User: The target is the addiction module toxin RelE, from bacteria.

Target sequence: MLASLSLICYNSSTVWQIEFYRDKNGREPLTAFLNGFPFKTRARVVKLIDLLAAYGVLLKEPYTRQIKGKIRELRIKDNLGQVRVLYFTFTGRRIVLLHGFLKKTDKTPGREIALAEKRMKDFIERYGGKS

Starting minibinder: DEEEEEEEDEEEEEKEKKKNKILEIVDNLFDLIFDIVIDYAMKYLKKHKGGGGDDDEFLLDVFLLLKRAWFRVIKFVMEYLNQ

This is the structural model for those sequences.
């Protein structure tokens, strides 16, 4: 099983901490999404997440793109298609991975963005700096 | 002087496109190597360790080696390109 691969992904010695969004029941939707792929696809995603952890806001095209407001997209090219991970940066040099999907078209569907926005709002309400 | 400013802007844009292309080439080369090595490792597991698919500790070790190599190369390339 590749549970160790997921742990290694966000345990790299880097400047930025990678967090997988957890819903109120403790479930990690992104982990479930990734576990549905074969090893090579998961490995490619993990590789790019580690790059994101190393560079954070400095990681630009071709690896990341701004989508809407605080939400950015990590772009992973794979043989199964274009894997996308929507994320945002949070206080304390934290990167919160919100939602993953397999993109078959050039545009990021509005439903995927809306889900990421909902999860970001939930995260900020539970852990955010209210000021 | 005004032409010099426009020339510098065009040069910067072309430099950024070149950086992205170099990164894409490096990533494509790694993806080729990654596919070959992982496929070979999976075939080896099937032949010598009774199979079991792609969840073996051996595959994880091979992936970690490849990831470390890729990370070092990409980090070097990005740092070189951003000087």
């Amino acid at each position: 099983m590749l549970a160790s691969l997921s742990l290694i992904c966000y345990n790299s010695s880097t400047v930025w901490q990678i967090e997988f969004y957890r819903d109120k029941n403790g479930r990690e939707p992104l982990t479930a999404f990734l576990n549905g792929f074969p090893f090579k696809t998961r490995a490619r995603v993990v590789k790019l997440i580690d790059l994101l952890a190393a560079y954070g806001v400095l990681l630009k095209e071709p690896y990341t793109r701004q989508i809407k407001g605080k939400i950015r997209e990590l772009r992973i090219k794979d043989n199964l298609g274009q894997v996308r991970v929507l994320y945002f940066t949070f206080t304390g040099r934290r990167i919160v991975l919100l939602h993953g999907f397999l993109k078959k078209t050039d545009k990021t569907p509005g439903r995927e963005i809306a889900l990421a926005e909902k999860r970001m709002k939930d995260f900020i309400e539970r852990y955010g700096g209210k000021s | 002087d005004e032409e010099e400013e426009e020339e510098e802007d065009e040069e910067e844009e072309e430099k950024e496109k070149k950086k992205n292309k170099i990164l894409e080439i490096v990533d494509n080369l790694f993806d080729l190597i990654f596919d070959i090595v992982i496929d070979y490792a999976m075939k080896y597991l099937k032949k010598h360790k009774g199979g079991g698919g792609d969840d073996d500790e051996f595959l994880l070790d091979v992936f970690l080696l490849l990831k470390r190599a890729w990370f070092r190369v990409i980090k070097f390339v990005m740092e070189y390109l951003n000087q």

Expert: All structures and binding effects here are computational predictions, with no experimental measurements behind them.

User: Is it true that N20V would leave binding to the target unaffected?

Expert: No, binding is predicted to rise. Asn20, in the binder's first helix, rests against Glu61 in a target loop. Valine keeps that contact and also reaches Pro62. A small nonpolar side chain plausibly suits the proline ring better than a polar amide does. This variant becomes the current lead.

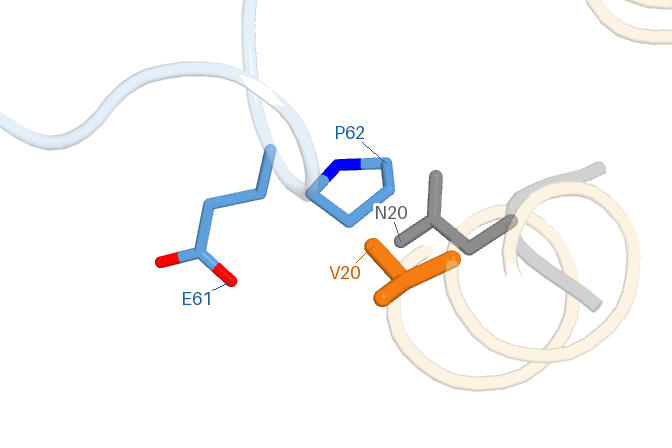
N20V beside the target's Glu61 and Pro62, with the old side chain in gray, the new one in orange and target residues in blue. In every panel, a dashed line is a polar contact in that particular model; only those that persist from model to model count as bonds in the text.

User: Assess whether the L60Y variant is likely to gain or lose affinity for the target.

Expert: Likely neither; predicted affinity holds. Leu60, in the binder's second helix, only grazes the target's Leu2. Tyrosine hydrogen-bonds to Ser6 and leans on Leu7, also near the target's N-terminus, but these new contacts bring no clear benefit. The lead keeps leucine.

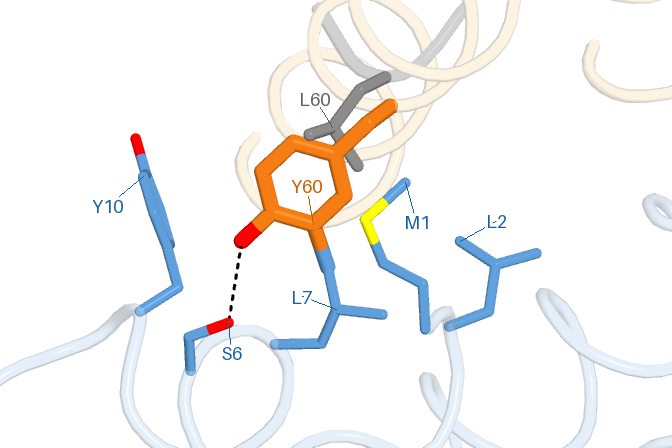
L60Y with the target's Met1, Leu2, Ser6, Leu7 and Tyr10.

User: Would the binder bind better or worse after E24D+D39E?

Expert: Worse, according to the prediction. Both changes are in the first helix. Glu24 lies against the target's Pro62, and the shorter aspartate trades that contact for a salt bridge with Lys77. Asp39 has a salt bridge with the target's Lys40, which the longer glutamate merely brushes. The binder's Asp35 loses its bridge to Lys40 too.

Since the charges are unchanged, side-chain reach seems to matter, though neither change can be blamed alone. Both are dropped.

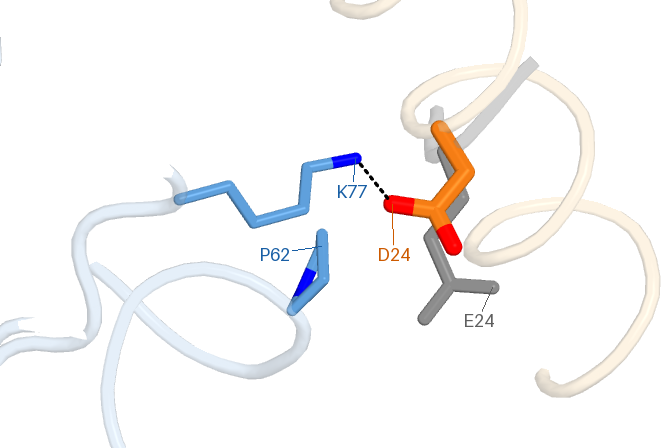
E24D with the target's Pro62 and Lys77.

User: I'm worried E4D might wreck binding. Should I be?

Expert: No, it is predicted to leave binding alone. Position 4 is near the start of the first helix, where neither glutamate nor aspartate makes lasting contact with the target. The lead stays as it is.

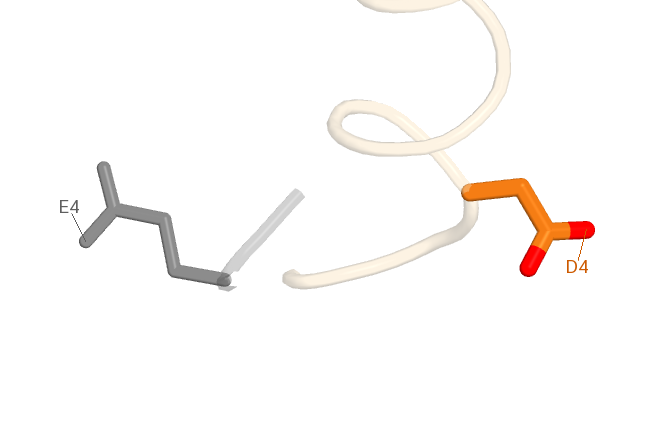
E4D, with the old binder laid onto the new pose and no target residue close enough to draw.

User: Is it true that D54E+L64Y would make no difference to binding?

Expert: Yes, predicted binding is essentially unaffected. Asp54, in the loop between the binder's helices, touches the target's Phe39 and forms a salt bridge with Arg42. Glutamate stays against Phe39 and hydrogen-bonds to its backbone, but gives up the bridge. In the second helix, Leu64 has no consistent partner, whereas tyrosine meets the target's Leu7 and Tyr10. Gains and losses may cancel, or each may be small. Neither change is kept.

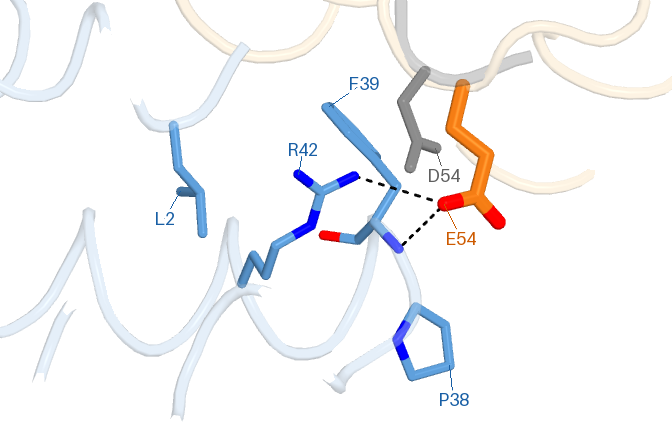
D54E with the target's Leu2, Pro38, Phe39 and Arg42.

User: Is D27L+F34Q likely to gain or lose affinity?

Expert: It is expected to lose affinity. In the first helix, Asp27 hydrogen-bonds to the target's Tyr63. Leucine touches Tyr63 and Leu51 but cannot make that bond. Phe34 lies across the target's Lys40, Ala43 and Arg44, whereas glutamine only skims Ala43, Arg44 and Lys47.

The binder also shifts position. Its Val20 leaves the target's Glu61, and its Leu23 and Glu24 leave Pro62, although new contacts form with Tyr63, Lys47 and Lys40. Losing the broad aromatic face, the hydrogen bond or both could explain the drop. The lead is unchanged.

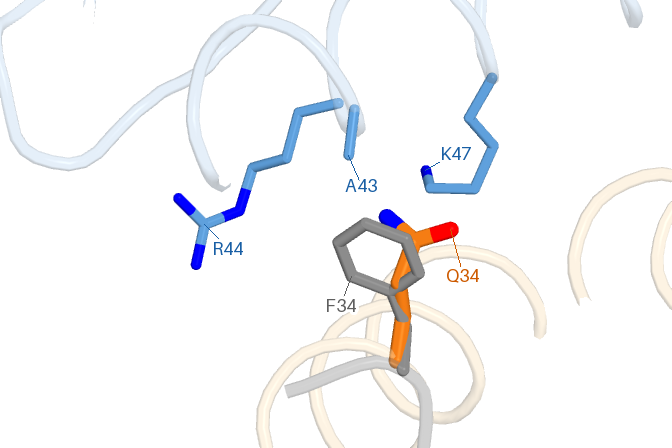
F34Q with the target's Ala43, Arg44 and Lys47, with the old binder laid onto the new pose.

User: Would binding be better or worse after D31W+D55M?

Expert: Far worse, the prediction suggests. In the current lead, Asp31 in the first helix lightly touches the target's Arg44, Lys47 and Lys77, while Asp55 in the loop grazes Met1 and Leu2. The variant cannot be placed reliably on the target, so its contacts are unknown.

Such light contacts do not explain so large a drop. A bulky tryptophan may fit poorly among those basic residues, and removing negative charges may weaken attraction to them, but these are inferences and the two changes are not separated. Both aspartates stay.

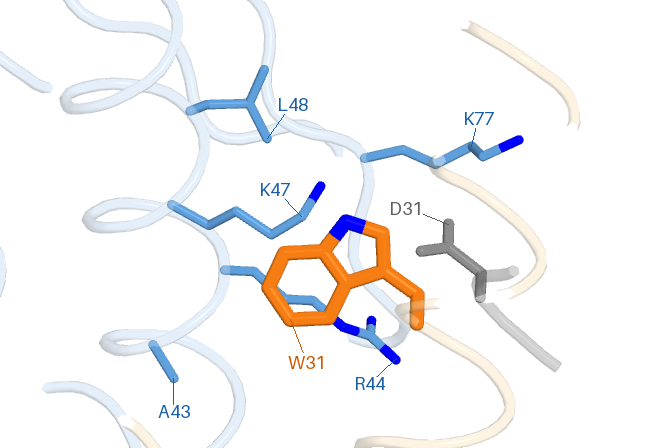
D31W with the target's Ala43, Arg44, Lys47, Leu48 and Lys77.

User: Should I be worried that I38Y+F63L might wreck binding?

Expert: There is some cause, as binding is predicted to worsen. Ile38, in the first helix, contacts the target's Phe39 and Lys40, and tyrosine does the same. Phe63, in the second helix, covers the target's Phe39, Ala43 and Val46, but leucine reaches only Phe39.

Nearby, the binder's Met42 loses Phe39, Phe34 loses Arg44 and Asp35 loses its salt bridge with Lys40. New contacts, including a bridge from Glu24 to the target's Lys77, do not compensate. Leucine may underfill this nonpolar patch, or tyrosine may disturb its neighbors. Neither is carried forward.

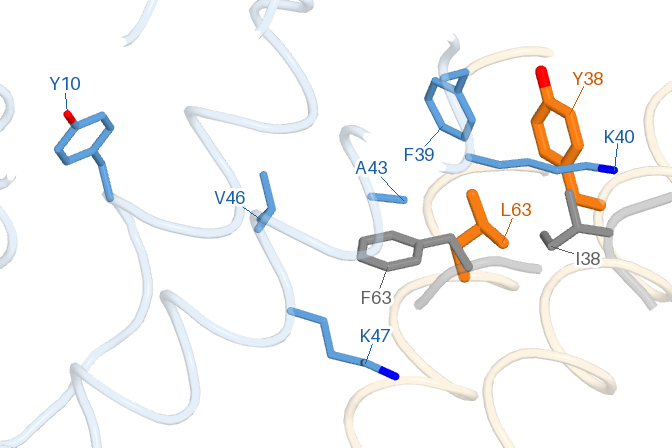
F63L and I38Y with the target's Tyr10, Phe39, Lys40, Ala43, Val46 and Lys47.

User: Is it true that E16R would leave binding unaffected?

Expert: Yes, in the model it is essentially unaffected. Glu16, in the first helix, does not engage the target, while arginine forms a salt bridge with the target's Glu61. A bridge at the rim of an interface competes with water, which may be why it adds so little. The lead keeps glutamate.

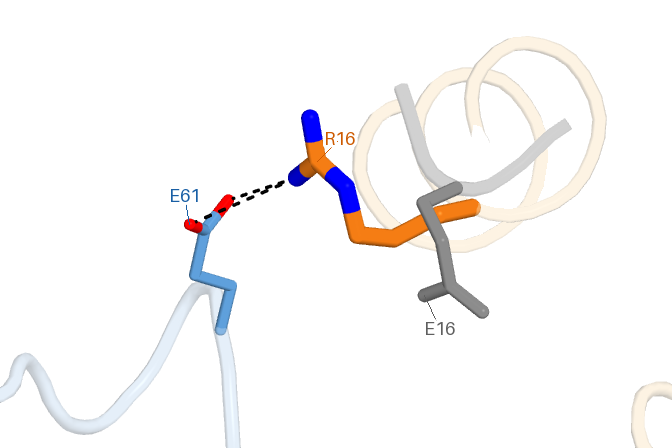
E16R with the target's Glu61.

User: Assess whether L60T is likely to gain or lose affinity.

Expert: Likely neither; computed affinity is about the same. Threonine settles against the target's Leu2, which leucine only grazes. With a large aromatic and a small polar side chain both tolerated, binder position 60 appears undemanding. Leucine stays.

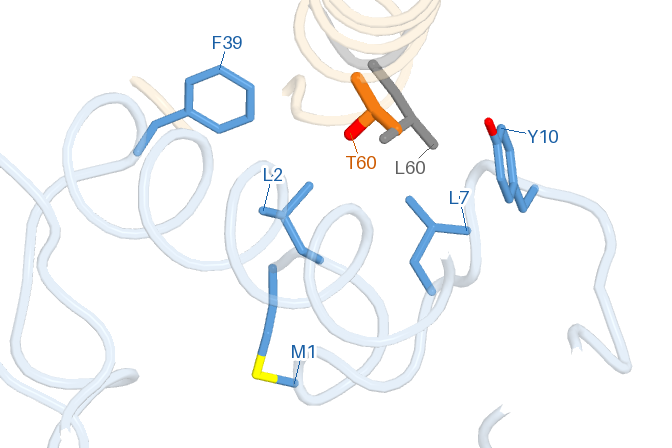
L60T with the target's Met1, Leu2, Leu7, Tyr10 and Phe39.

User: Would the binder do better or worse with N28W?

Expert: Neither, predicted binding is similar. In the current lead, Asn28 in the first helix makes only slight contact with the target's Lys77, and tryptophan finds no lasting partner. Little seems to be lost, and the large ring has nothing to show for its size. The change is not kept.

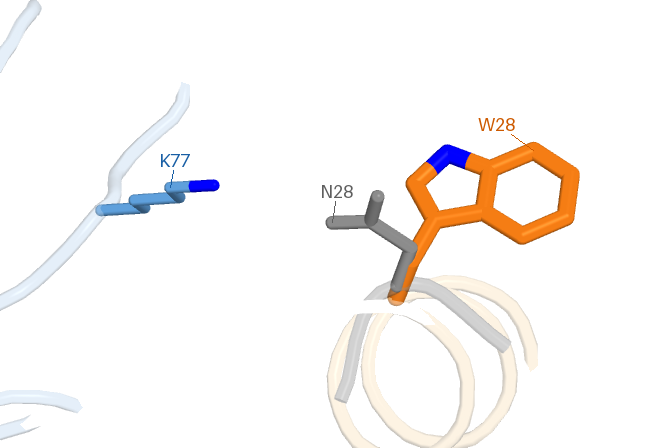
N28W with the target's Lys77.

User: I'm worried D35N+W70Y might wreck binding. Should I be?

Expert: No, the pair is predicted to enhance it. Asp35, in the first helix, forms salt bridges with the target's Lys40 and Arg44 and a hydrogen bond to Asn79. Asparagine has just a hydrogen bond to Arg44. Trp70, in the second helix, contacts the target's Lys47, Leu48 and Leu51, and tyrosine retains only Lys47.

Elsewhere, the binder's Leu23 gains the target's Tyr63, and its Leu60 and Phe63 gain Leu5, while its Ile74 loses Leu51. The local contacts do not explain the improvement. The helices may seat better overall, but neither change can be credited alone. Both join N20V in the current lead.

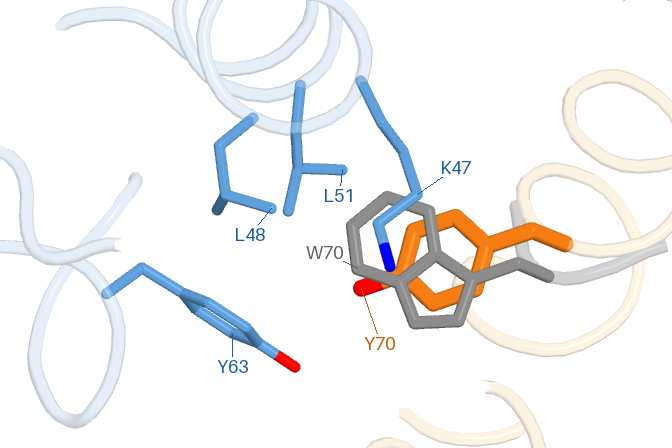
W70Y with the target's Lys47, Leu48, Leu51 and Tyr63.

User: Is it true that D56E+F71M would have no effect on binding?

Expert: Yes, essentially none is predicted. Asp56, in the binder's loop, has no regular partner. Glutamate touches the target's Met1, hydrogen-bonds to its backbone and forms a salt bridge with Arg42. Meanwhile the binder's Asp54 loses Phe39 and Arg42, and Asp55 loses Met1, so the loop largely seems to hand contacts between neighbors. In the second helix, methionine meets the target's Asp50 and Leu51 just as Phe71 does. The lead takes neither change.

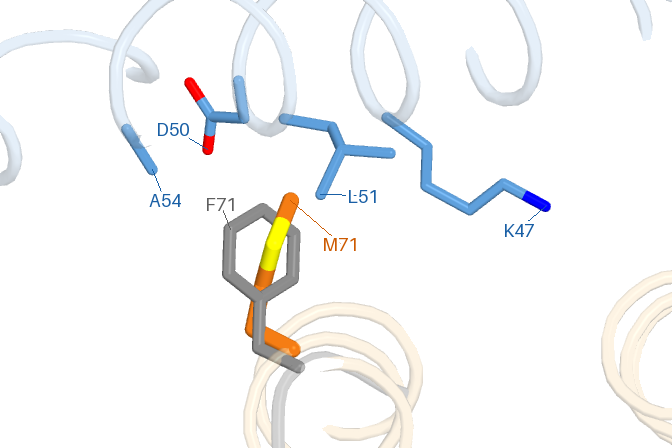
F71M with the target's Lys47, Asp50, Leu51 and Ala54.

User: On this lead, is E16R likely to gain or lose affinity?

Expert: Likely neither; predicted affinity holds again. Arginine once more bridges to the target's Glu61, where Glu16 makes no contact. Farther away, the binder's Lys75 picks up Tyr55, while Asp54 loses its bridge to Arg42, Asp55 loses Met1 and Phe63 loses Leu5. The new bridge brings no clear gain in either background, and Glu16 stays.

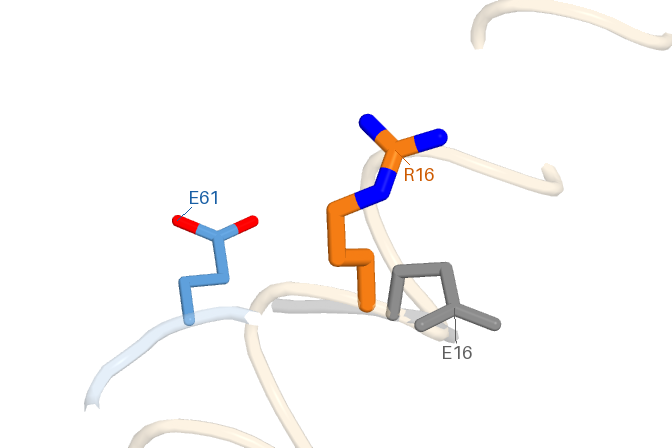
E16R with the target's Glu61.

User: Would binding be better or worse after F71M alone?

Expert: Neither, it should be similar by prediction. Methionine preserves the contacts of Phe71 with the target's Asp50 and Leu51, suggesting that this spot accepts a sizeable nonpolar side chain with or without a ring. The binder's Asp55 loses Met1, and its Leu60 and Phe63 lose Leu5, at no evident cost. The lead keeps phenylalanine.

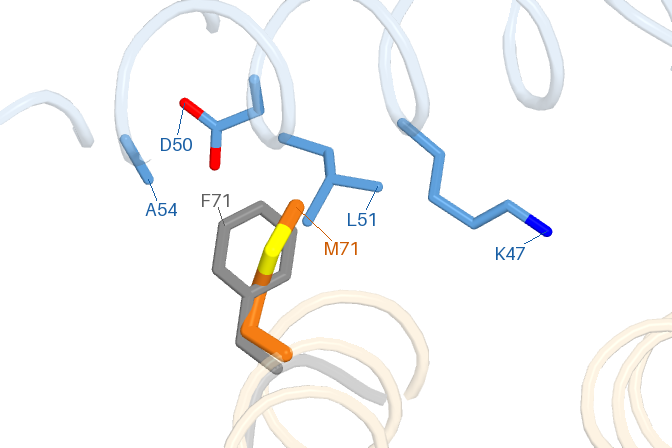
F71M with the target's Lys47, Asp50, Leu51 and Ala54.

User: Should I worry that K19E might wreck binding?

Expert: No, modelled binding is about the same. Position 19, in the first helix, does not engage the target as either lysine or glutamate. The binder's Asp54 loses its bridge to Arg42, Asp55 loses Met1 and Leu60 loses Leu5. These distant contacts also disappear in other neutral variants, so they are probably loosely held. Lysine stays.

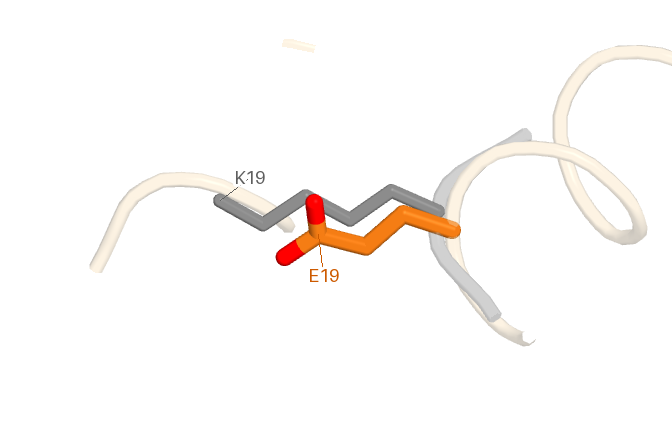
K19E, with no target residue close enough to draw.

User: Which design is best overall, and what does this target want from a binder?

Expert: The best carries N20V+D35N+W70Y and is predicted to bind better than the start, with a confidently modelled interface.

Final sequence: DEEEEEEEDEEEEEKEKKKVKILEIVDNLFDLIFNIVIDYAMKYLKKHKGGGGDDDEFLLDVFLLLKRAYFRVIKFVMEYLNQ

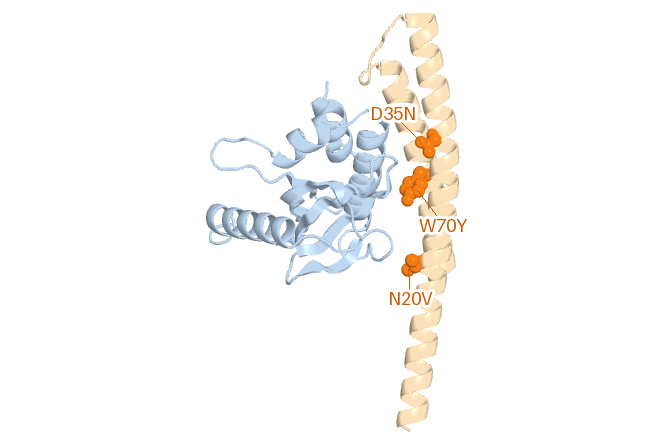
The final complex, with the target in pale blue, the binder in pale orange and side chains that differ from the start as orange spheres.

The predictions favor nonpolar cover along the target helix running from Phe39 to Tyr55. The binder's Phe34 and Phe63 flank Ala43, and its Ile38, Met42 and Leu59 gather around Phe39. Farther along, Tyr70 meets Lys47, phenylalanine or methionine at 71 covers Leu51, and Met78 reaches Tyr55. At the target's Glu61 to Tyr63 loop, they favor a small nonpolar valine at binder position 20, the only gain traced to a single change, alongside Leu23 and Glu24.

Polar partners complete the modelled interface. The binder's Asp27 hydrogen-bonds to Tyr63, Asp31 and Asn35 engage Arg44, Asp39 pairs with Lys40, and Lys67 pairs with Asp50. Asn35 and Tyr70 are supported only as a pair.

The predictions argue against shrinking the phenylalanines at 34 and 63, altering the length of the acids at 24 and 39, and replacing the aspartates at 27, 31 and 55 with nonpolar residues, though all these warnings come from paired changes. Binder positions 4, 16, 19, 28 and 60 tolerate the changes tried, and extra contacts at the rim are not enough by themselves to raise predicted affinity.